Antibody variants against a bacterial PC4 domain protein

The starting design is an antibody Fv that sits across a strand and neighbouring loops of its target, a bacterial transcriptional coactivator p15 (PC4) C-terminal domain-containing protein.

Target: MAQLNFNIEDICGTLSENKDGWRKELTYISWNNRAAKFDLRSWDPDYQAMTKGITLTKDELIKLKEILNEMDFDKY

Starting design: VH: QVQLVQSGAEVKKPGSSVKVSCKASGGKRRVYSISWVRQAPGQGLEYLGYILMLYGFARYNQKFKGRVTITADKSTSTAYMELSSLRSEDTAVYYCARQERITAEGPSLDYWGQGTMVTVSS VL: DVVMTQSPLSLPVTLGQPASISCRSSQSVLFNNGNYLLYWFQQRPGQSPRRLIYKASNRDSGVPDRFSGSGSGTDFTLKISRVEAEDVGVYYCMQALERLPTFGQGTKLEIK

Co-folded model of the target and the binder:
Amino acid sequence: MAQLNFNIEDICGTLSENKDGWRKELTYISWNNRAAKFDLRSWDPDYQAMTKGITLTKDELIKLKEILNEMDFDKY
Amino acid sequence: QVQLVQSGAEVKKPGSSVKVSCKASGGKRRVYSISWVRQAPGQGLEYLGYILMLYGFARYNQKFKGRVTITADKSTSTAYMELSSLRSEDTAVYYCARQERITAEGPSLDYWGQGTMVTVSS
Amino acid sequence: DVVMTQSPLSLPVTLGQPASISCRSSQSVLFNNGNYLLYWFQQRPGQSPRRLIYKASNRDSGVPDRFSGSGSGTDFTLKISRVEAEDVGVYYCMQALERLPTFGQGTKLEIK
């Protein structure tokens, strides 16, 4: 399987885990030796395979926190 | 400063089991792996397997399938290697080694413990 | 598995002279990111292994500059420009292209 060049610097938290051990996680990760950013995606248990994901800057993550803090999840 | 401190030497009889510990300290990262490598007297290095410390995923050298178990206690930052059904050929120094960060690359064995001598004698 | 073959297995060297250790892999250790996943370790008598060189040519922190690594593809070399008494020990190459690394047989360096 093709491999991307990445370095996971931290696993900030796990949102969910499925029965096959894949975890949807917020990570602090460097892609292709670039400066680390935050990233949301699912990883297999050995971190050899991943889903598509989204990269967030620190500022975007802070804004996401503010948005989530204002939400009433009972409305959905 | 990263340190890996292993449990003390063991003398075991054939057919028994041994469990060696490796306590990690001084690292800056929560995400790391611990590998286990052994060295029989006068011989080279032989890789046994690794564990990803945060979640306890382990992968093993198939040569030792069914005899080696690698576990972790992340609350104490300690990895364990248990080798069962011991034979005289299992007499060796057992090392743990640490890799910082999770990458797509294989283990780089950045830091090593002091080693644990396991002697299997009848 | 990737088989790692070192030569020579025994290397007597005169103090102050250069030393060269060869490591050949059964297949290329080039990863898809351009790194050669080839590592050199030193084990002094009675001590744990210590990494000297990572990714073929990069010296670890605290490793004297008389140590250098080179090579590509399947052929790699560790060189010591001027051997000192403290360099006595066994040197291992290791590939980490695979999730489970493999080591060369070791090269015992000694002062003659």
């Amino acid at each position: 399987m093709a491999q991307l060049n990445f370095n996971i610097e931290d696993i900030c938290g796990t949102l969910s885990e499925n029965k096959d051990g894949w975890r949807k996680e917020l990570t602090y990760i460097s892609w292709n030796n670039r400066a680390a950013k935050f990233d949301l995606r699912s990883w297999d248990p050995d971190y050899q395979a991943m889903t598509k994901g989204i990269t967030l800057t620190k500022d975007e993550l802070i804004k996401l926190k503010e948005i989530l803090n204002e939400m009433d999840f009972d409305k959905y | 400063q990263v340190q890996l401190v292993q449990s003390g030497a063991e003398v075991k009889k054939p057919g028994s089991s041994v469990k060696v510990s490796c306590k990690a300290s001084g690292g800056k990262r929560r995400v790391y792996s611990i590998s286990w490598v052994r060295q029989a007297p006068g011989q080279g290095l032989e890789y046994l397997g690794y564990i990803l410390m945060l979640y306890g995923f382990a992968r093993y050298n198939q040569k030792f399938k069914g005899r080696v178990t690698i576990t972790a206690d992340k609350s104490t930052s300690t990895a364990y290697m248990e080798l069962s059904s011991l034979r005289s050929e299992d007499t060796a120094v057992y090392y743990c080694a640490r890799q910082e960060r999770i990458t797509a690359e294989g283990p780089s064995l950045d830091y090593w413990g002091q080693g644990t001598m396991v002697t299997v004698s009848s | 598995d990737v088989v790692m073959t070192q030569s020579p297995l025994s290397l007597p060297v005169t103090l102050g002279q250069p030393a060269s250790i060869s490591c050949r892999s059964s297949q290329s250790v080039l990863f898809n990111n351009g790194n050669y996943l080839l590592y050199w370790f030193q084990q002094r008598p009675g001590q744990s292994p210590r990494r000297l060189i990572y990714k073929a040519s990069n010296r670890d922190s605290g490793v004297p500059d008389r140590f250098s690594g080179s090579g590509s593809g399947t052929d790699f070399t560790l060189k010591i420009s001027r051997v000192e008494a403290e360099d006595v020990g066994v040197y291992y190459c290791m590939q980490a292209l695979e999730r489970l690394p493999t080591f060369g047989q070791g090269t015992k360096l000694e002062i003659k």

Binder residues are labelled heavy or light and numbered sequentially along each chain. Heavy CDR1 and CDR3 lie along the target strand from Phe6 to Ile11, with heavy Ile102 pairing backbone to backbone with target Ile8. Heavy CDR2 and light Arg99 gather around target Asp46, while light CDR1 meets target Gln3 and Asn5.

All structures and outcomes here are computed rather than measured, each effect coming from a comparison of modelled interfaces. Every trial alters the parent, the best design so far.

1. Heavy Tyr50 hydrogen-bonds to target Asp46, heavy Tyr55 bonds to target Thr14 and Glu25, and heavy Thr103 rests on target Asn7. What follows from heavy p.Tyr50Leu, p.Tyr55His and p.Thr103Val?

Prediction: Predicted binding is about the same, and the parent stays. Heavy Leu50 loses steady contact, heavy His55 bonds to target Glu25 and Tyr47, and heavy Val103 still meets target Asn7. The changes may be individually mild or may offset one another.

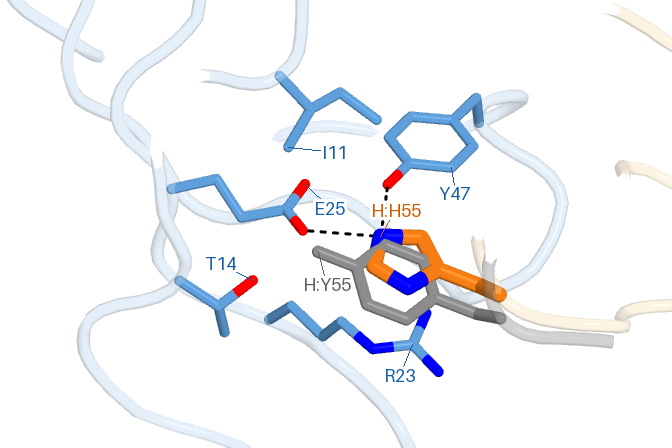
Heavy p.Tyr55His near target Thr14, Arg23, Glu25 and Tyr47, with the old side chain gray, the new one orange and target residues blue. Each close-up shows one of several predicted models, with close polar atoms joined by dashes; the description keeps to bonds found in a majority of the models.

2. Heavy Val31 nestles against target Glu9, Asp10 and Ile11. How does heavy p.Val31Asn fare?

Prediction: It makes predicted binding much weaker and is dropped. The variant cannot be placed reliably, so its contacts are unknown. Plausibly, a polar amide is a poor replacement for a compact hydrophobic group beside target Ile11.

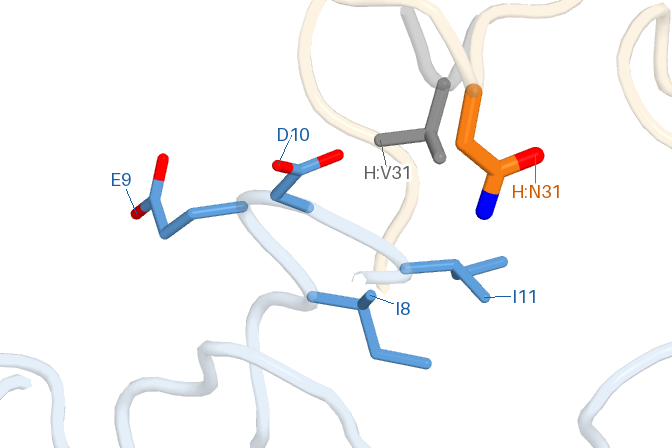
Heavy p.Val31Asn, laid onto the parent's pose, beside target Ile8 to Ile11.

3. Heavy Arg30 forms a salt bridge with target Asp10 and bonds to the Ile11 backbone, heavy Tyr50 bonds to target Asp46, and heavy Ala104 touches target Gln3 and Phe6. What do heavy p.Arg30His, p.Tyr50Asn and p.Ala104His do?

Prediction: Predicted binding is far weaker, so the parent stands. No dependable arrangement emerges. A lost charge pair or crowding near target Phe6 could contribute, but no single substitution can be blamed.

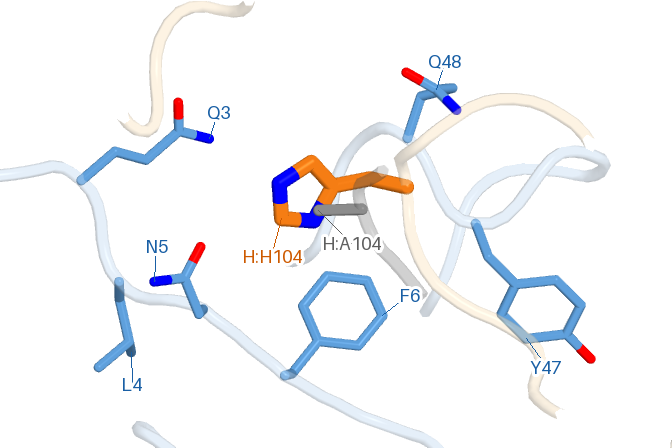
Heavy p.Ala104His near target Gln3, Asn5 and Phe6.

4. Besides bonding to target Thr14 and Glu25, heavy Tyr55 leans on target Arg23. What is the effect of heavy p.Tyr55Arg?

Prediction: Much stronger predicted binding makes this the new parent. Heavy Arg55 forms a salt bridge with target Glu17, bonds to the Gly21 backbone and lies against Arg23, Pro45 and Tyr47. Its long reach and charged tip apparently outweigh any repulsion from target Arg23.

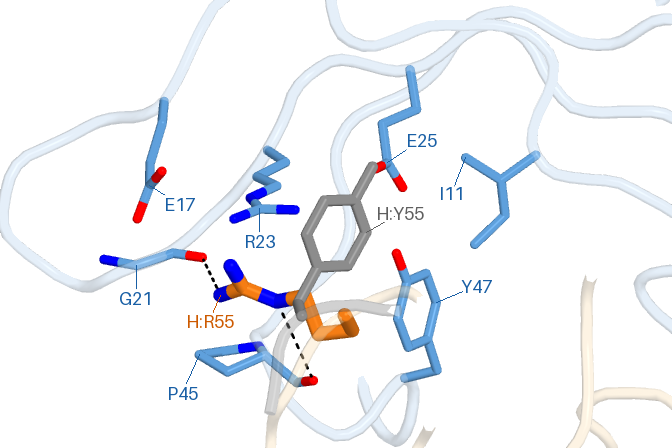
Heavy p.Tyr55Arg among target Glu17, Gly21, Arg23, Pro45 and Tyr47.

5. Heavy Arg29 pairs with target Glu9, heavy Leu54 contacts target Ile11, and heavy Glu105 and Asp110 have no lasting target contact. What comes of heavy p.Arg29Val, p.Leu54Tyr, p.Glu105Val and p.Asp110Pro?

Prediction: Predicted binding is stronger, and all four are carried forward. Heavy Val29 gives up the salt bridge, while heavy Tyr54 stays on target Ile11. Elsewhere, heavy Val31 reaches target Ile8, light Phe31 meets target Asn5, and light Asn32 bonds to the target Gln3 backbone. Shedding negative charge may suit this acidic site, or the loops may settle differently.

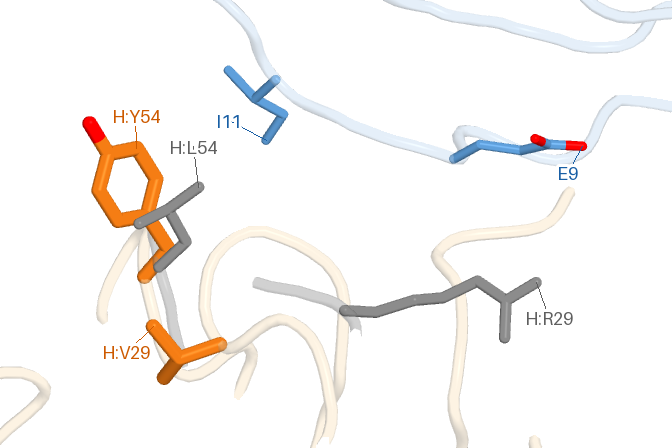
Heavy p.Leu54Tyr and p.Arg29Val with target Glu9 and Ile11.

6. Heavy Arg30 and Val31 together cover target Ile8 to Ile11, heavy Ala104 touches target Phe6, and light Asn32 bonds to the target Gln3 backbone. How do heavy p.Arg30Lys, p.Val31Asn and p.Ala104Leu fare with light p.Asn32Leu?

Prediction: The set is discarded, with much weaker predicted binding. Heavy Lys30 and Asn31 bond to the target backbone, but the salt bridge to target Asp10 disappears. Heavy Leu104 stays on target Phe6, and light Leu32 touches target Gln3 without bonding. Heavy Asn31 is a suspect given trial 2, though it is not isolated here.

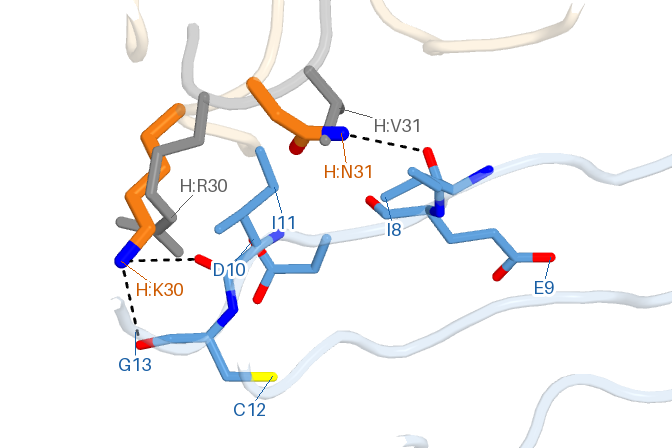
Heavy p.Val31Asn and p.Arg30Lys along target Ile8 to Gly13.

7. The methyl group of heavy Ala104 sits by target Phe6. What does heavy p.Ala104Leu do alone?

Prediction: Predicted binding becomes far weaker, and alanine stays. The leucine touches target Gln3 and Phe6, but hydrogen bonds are lost from heavy Arg59 to target Gln48 and from light Arg99 to the target Tyr47 backbone. Extra bulk probably shifts the binder away from that loop.

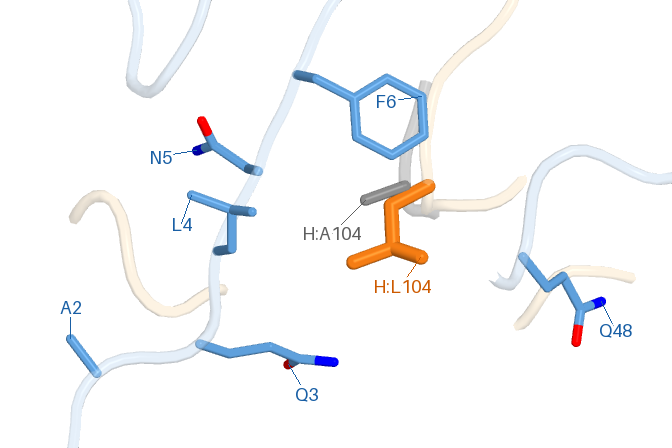
Heavy p.Ala104Leu near target Gln3, Phe6 and Gln48.

8. Heavy Val31 lies on the target strand, heavy Ile102 contacts target Ile8 and Tyr47, heavy Thr103 grazes target Phe6 and Asn7, and light Arg99 pairs with target Asp46. What results from heavy p.Val31Arg, p.Ile102Tyr and p.Thr103Ile with light p.Arg99Thr?

Prediction: The parent is kept, as predicted binding is much weaker. The modelled placement is too uncertain to read contacts from. Larger side chains may crowd the strand while threonine removes a charge partner for target Asp46, but these effects cannot be separated.

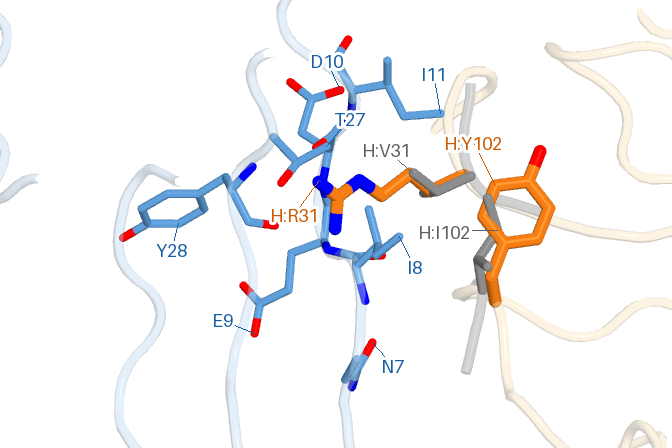
Heavy p.Ile102Tyr and p.Val31Arg, laid onto the parent's pose, by target Asn7 to Ile11.

9. Heavy Arg59 makes a salt bridge with target Asp46 and a hydrogen bond with Gln48. How does heavy p.Arg59Tyr compare?

Prediction: Tyrosine gives weaker predicted binding and is not kept. It only brushes target Asp46, and light Arg99 loses its bonds to that loop's backbone. A new backbone bond between heavy Ala104 and target Phe6 does not compensate, suggesting that positive charge matters beside target Asp46.

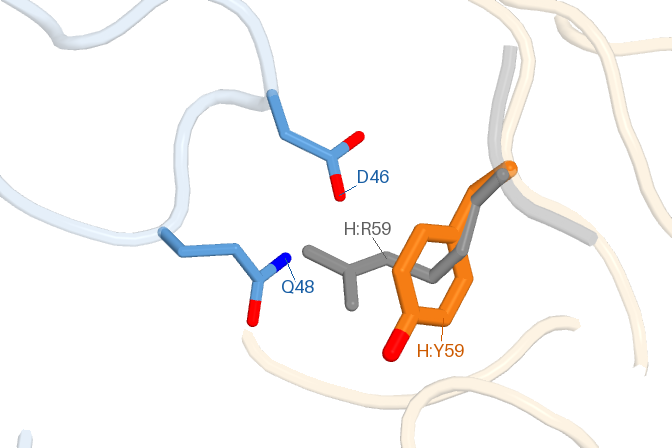
Heavy p.Arg59Tyr with target Asp46 and Gln48.

10. Heavy Arg30 pairs with target Asp10, heavy Arg55 bonds to the target Gly21 backbone, and light Asn33 rests on target Asn5. What happens with heavy p.Arg30Tyr and p.Arg55Val plus light p.Asn33Pro?

Prediction: Predicted binding is far weaker, leaving the parent in place. Heavy Tyr30 touches target Asp10 without a charge pair, heavy Val55 meets target Arg23 and Tyr47 but misses Gly21, and light Pro33 has no steady partner. Packing seemingly cannot replace the lost polar contacts.

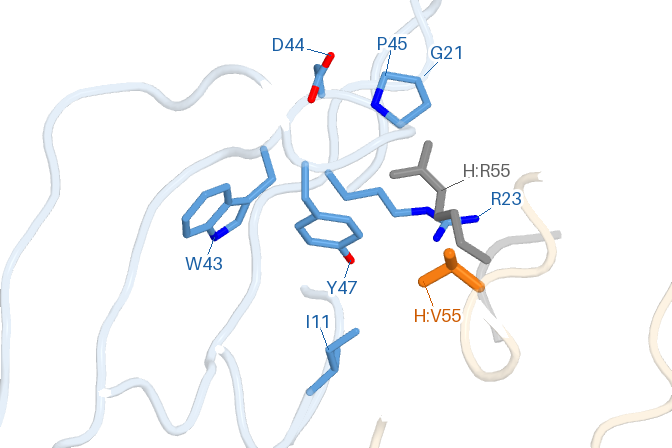
Heavy p.Arg55Val near target Gly21, Arg23, Pro45 and Tyr47.

11. Heavy Tyr54 contacts target Ile11, heavy Ala104 contacts target Phe6, and light Asn32 and Asn33 meet target Gln3 and Asn5. What follows from heavy p.Tyr54His and p.Ala104Val with light p.Asn32Ile and p.Asn33Leu?

Prediction: With weaker predicted binding, none is retained. Heavy His54 adds a bond to target Tyr47, and heavy Val104 stays on target Phe6. However, light Ile32 loses the bond to target Gln3, light Leu33 leaves target Asn5, and heavy Arg30 loses its bond to target Ile11. Bulk at heavy 104 may contribute, as in trial 7.

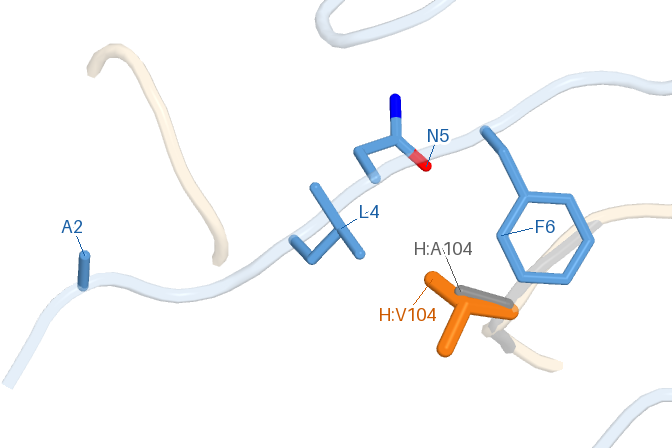
Heavy p.Ala104Val beside target Leu4, Asn5 and Phe6.

12. Heavy Arg55 runs past target Arg23 and Pro45 and bonds to the Gly21 backbone. What does heavy p.Arg55Met change?

Prediction: Predicted binding is weaker, so arginine remains. Methionine settles against target Ile11, Arg23 and Tyr47 and avoids the like-charge encounter, but makes no hydrogen bond. This suggests that arginine's polar tip supplies something a long, flexible chain alone does not.

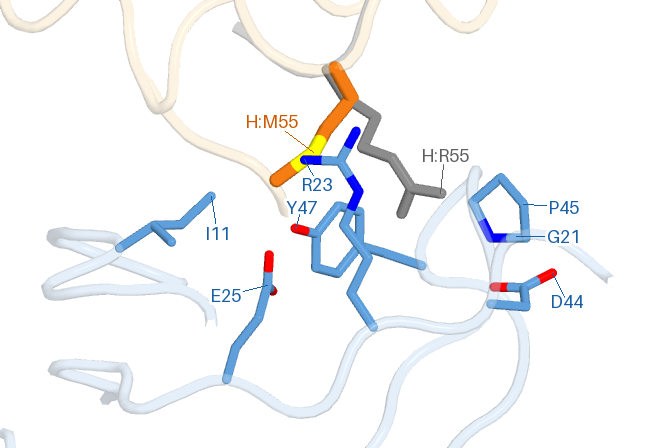
Heavy p.Arg55Met among target Ile11, Gly21, Arg23 and Tyr47.

13. Heavy Val31 spans target Ile8 to Ile11, heavy Tyr50 bonds to target Asp46, and heavy Thr103 skims target Phe6 and Asn7. How do heavy p.Val31Leu, p.Tyr50Phe and p.Thr103Asp fare?

Prediction: They leave predicted binding much weaker and are dropped. Heavy Leu31 loses target Ile11, heavy Phe50 lacks the hydroxyl for target Asp46, and heavy Asp103 bonds to target Asn7. Since trial 1 tolerates losing that hydroxyl, the leucine's shape or the added acid near an acidic strand seems the likelier cause.

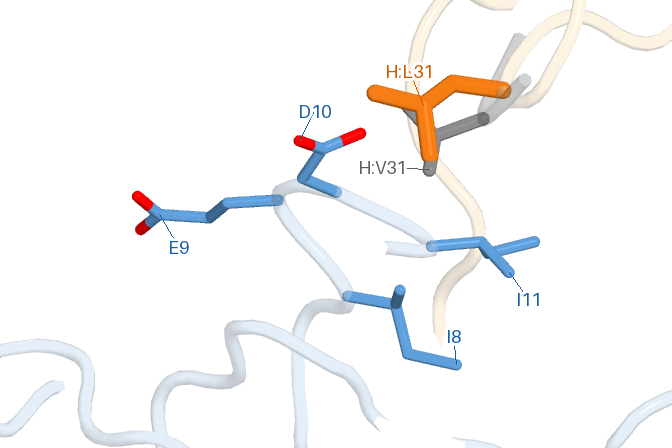
Heavy p.Val31Leu against target Ile8 to Ile11.

14. Heavy Tyr54 touches target Ile11, heavy Phe57 covers target Pro45 and Asp46, and light Phe31 lies on target Asn5. What comes of heavy p.Tyr54Leu and p.Phe57Asn with light p.Phe31Asn?

Prediction: Far weaker predicted binding means the parent stands. Heavy Leu54 keeps target Ile11, while light Asn31 scarcely reaches target Asn5. Heavy Asn57 bonds to target Pro45 and Asp46, yet heavy Tyr50 and Leu52 lose hold of that aspartate. The aromatic rings may provide packing that supports neighbouring contacts.

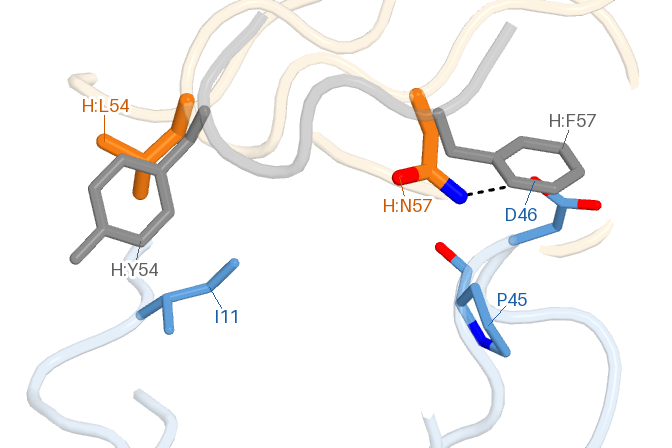
Heavy p.Phe57Asn and p.Tyr54Leu with target Ile11, Pro45 and Asp46.

15. Heavy Val29 and light Asn35 have no consistent target partner, and heavy Thr103 grazes target Phe6 and Asn7. What results from heavy p.Val29Phe and p.Thr103Ile with light p.Asn35Glu?

Prediction: Predicted binding is stronger, and this variant becomes the parent. Heavy Phe29 lies against target Glu9, while heavy Ile103 and light Glu35 make only glancing contacts. Heavy Arg101 gains packing with target Ile8, and heavy Ala104 pairs its backbone with target Phe6. A closer fit along the strand may explain the gain, though no one substitution can claim it.

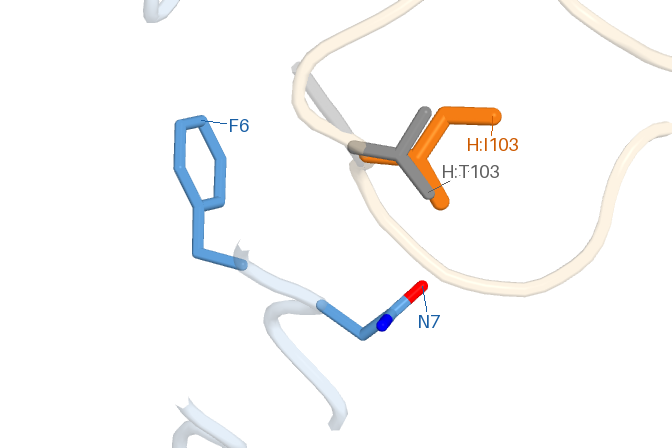
Heavy p.Thr103Ile beside target Phe6 and Asn7.

16. Light Glu35 just reaches target Asn33. What is the effect of light p.Glu35Asp?

Prediction: Predicted binding is essentially unchanged, and glutamate is kept. The shorter aspartate holds no steady contact, so the touch on target Asn33 probably contributes little.

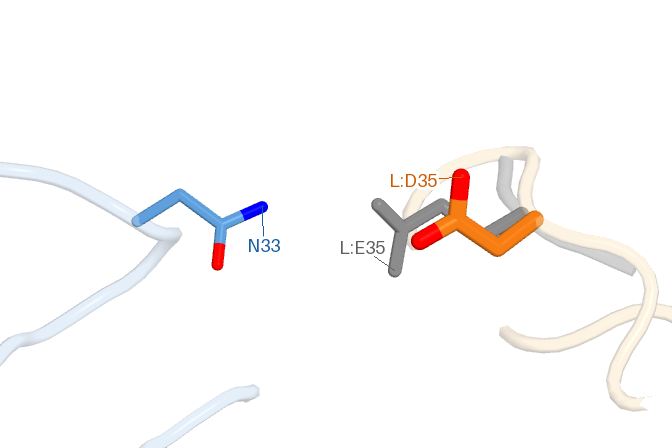
Light p.Glu35Asp near target Asn33.

17. Heavy Tyr54 rests on target Ile11. How does heavy p.Tyr54His fare alone?

Prediction: Little changes in predicted binding, and the parent stays. Histidine keeps target Ile11 and adds packing and a hydrogen bond with target Tyr47. The new bond may merely repay the cost of taking a polar ring out of water.

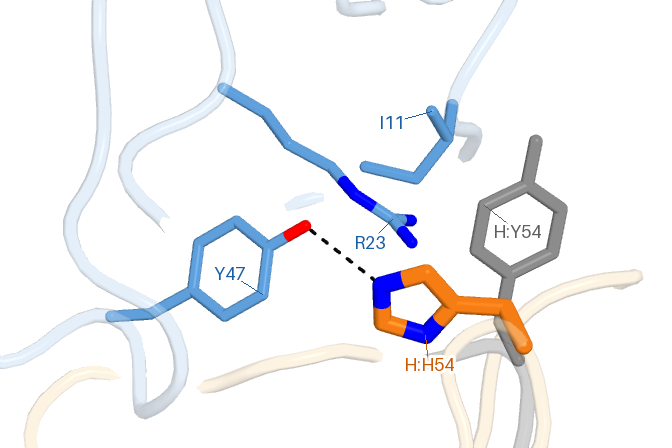
Heavy p.Tyr54His with target Ile11, Arg23 and Tyr47.

18. Heavy Tyr54 meets target Ile11, heavy Phe57 meets target Pro45 and Asp46, and light Phe31 meets target Asn5. What happens with heavy p.Tyr54Ile and p.Phe57Val plus light p.Phe31Gln?

Prediction: The result is weaker predicted binding, and the parent is retained. Each replacement keeps its partners, and light Gln31 adds a bond to target Asn5. Heavy Arg55, however, moves from target Glu17, Gly21 and Pro45 toward Ile11, Thr14 and Glu25. The flanking rings may help to position it.

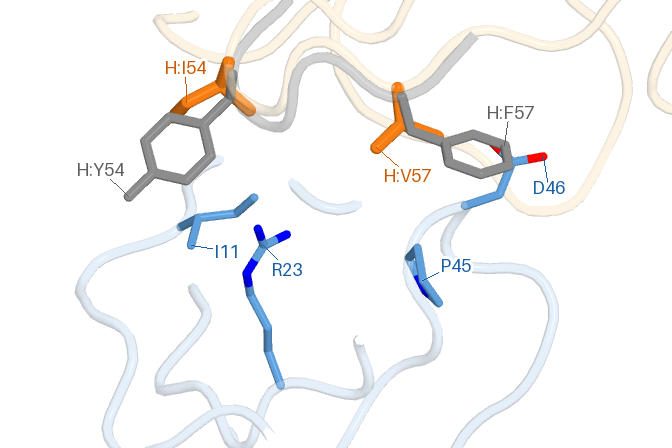
Heavy p.Phe57Val and p.Tyr54Ile near target Ile11, Arg23, Pro45 and Asp46.

The best design overall is that of trial 15, with much stronger predicted binding than the start and a confidently modelled interface. It carries heavy p.Arg29Phe, p.Leu54Tyr, p.Tyr55Arg, p.Thr103Ile, p.Glu105Val and p.Asp110Pro, and light p.Asn35Glu.

Final design: VH: QVQLVQSGAEVKKPGSSVKVSCKASGGKFRVYSISWVRQAPGQGLEYLGYILMYRGFARYNQKFKGRVTITADKSTSTAYMELSSLRSEDTAVYYCARQERIIAVGPSLPYWGQGTMVTVSS VL: DVVMTQSPLSLPVTLGQPASISCRSSQSVLFNNGEYLLYWFQQRPGQSPRRLIYKASNRDSGVPDRFSGSGSGTDFTLKISRVEAEDVGVYYCMQALERLPTFGQGTKLEIK

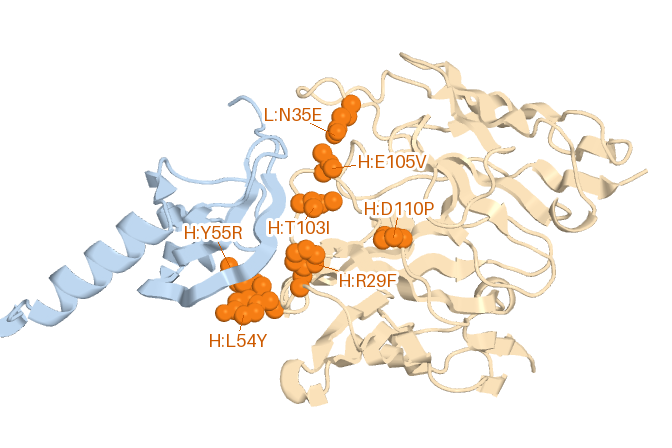
The whole final complex, with the target pale blue, the binder pale orange and side chains that differ from the start as orange spheres.

Along the target strand, the predictions favor a close fit: compact valine at heavy 31, small alanine at heavy 104, and backbone pairing through heavy Ile102 and Ala104. Heavy Arg30 supplies a charge partner for target Asp10, although it and heavy Ile102 are changed only in combinations.

Elsewhere they favor arginine at heavy 55, reaching target Glu17 and Gly21, and at heavy 59, joining light Arg99 around target Asp46. Aromatic rings at heavy 29, 54 and 57 and light 31 also appear useful, on the less direct evidence of grouped substitutions. Heavy 54 accepts tyrosine or histidine, and light 35 either acidic residue.

The predictions argue against asparagine at heavy 31, bulk at heavy 104, and exchanging the arginines at heavy 55 and 59 for neutral side chains. They give little reason to add a hydrogen bond at the expense of existing packing or a salt bridge.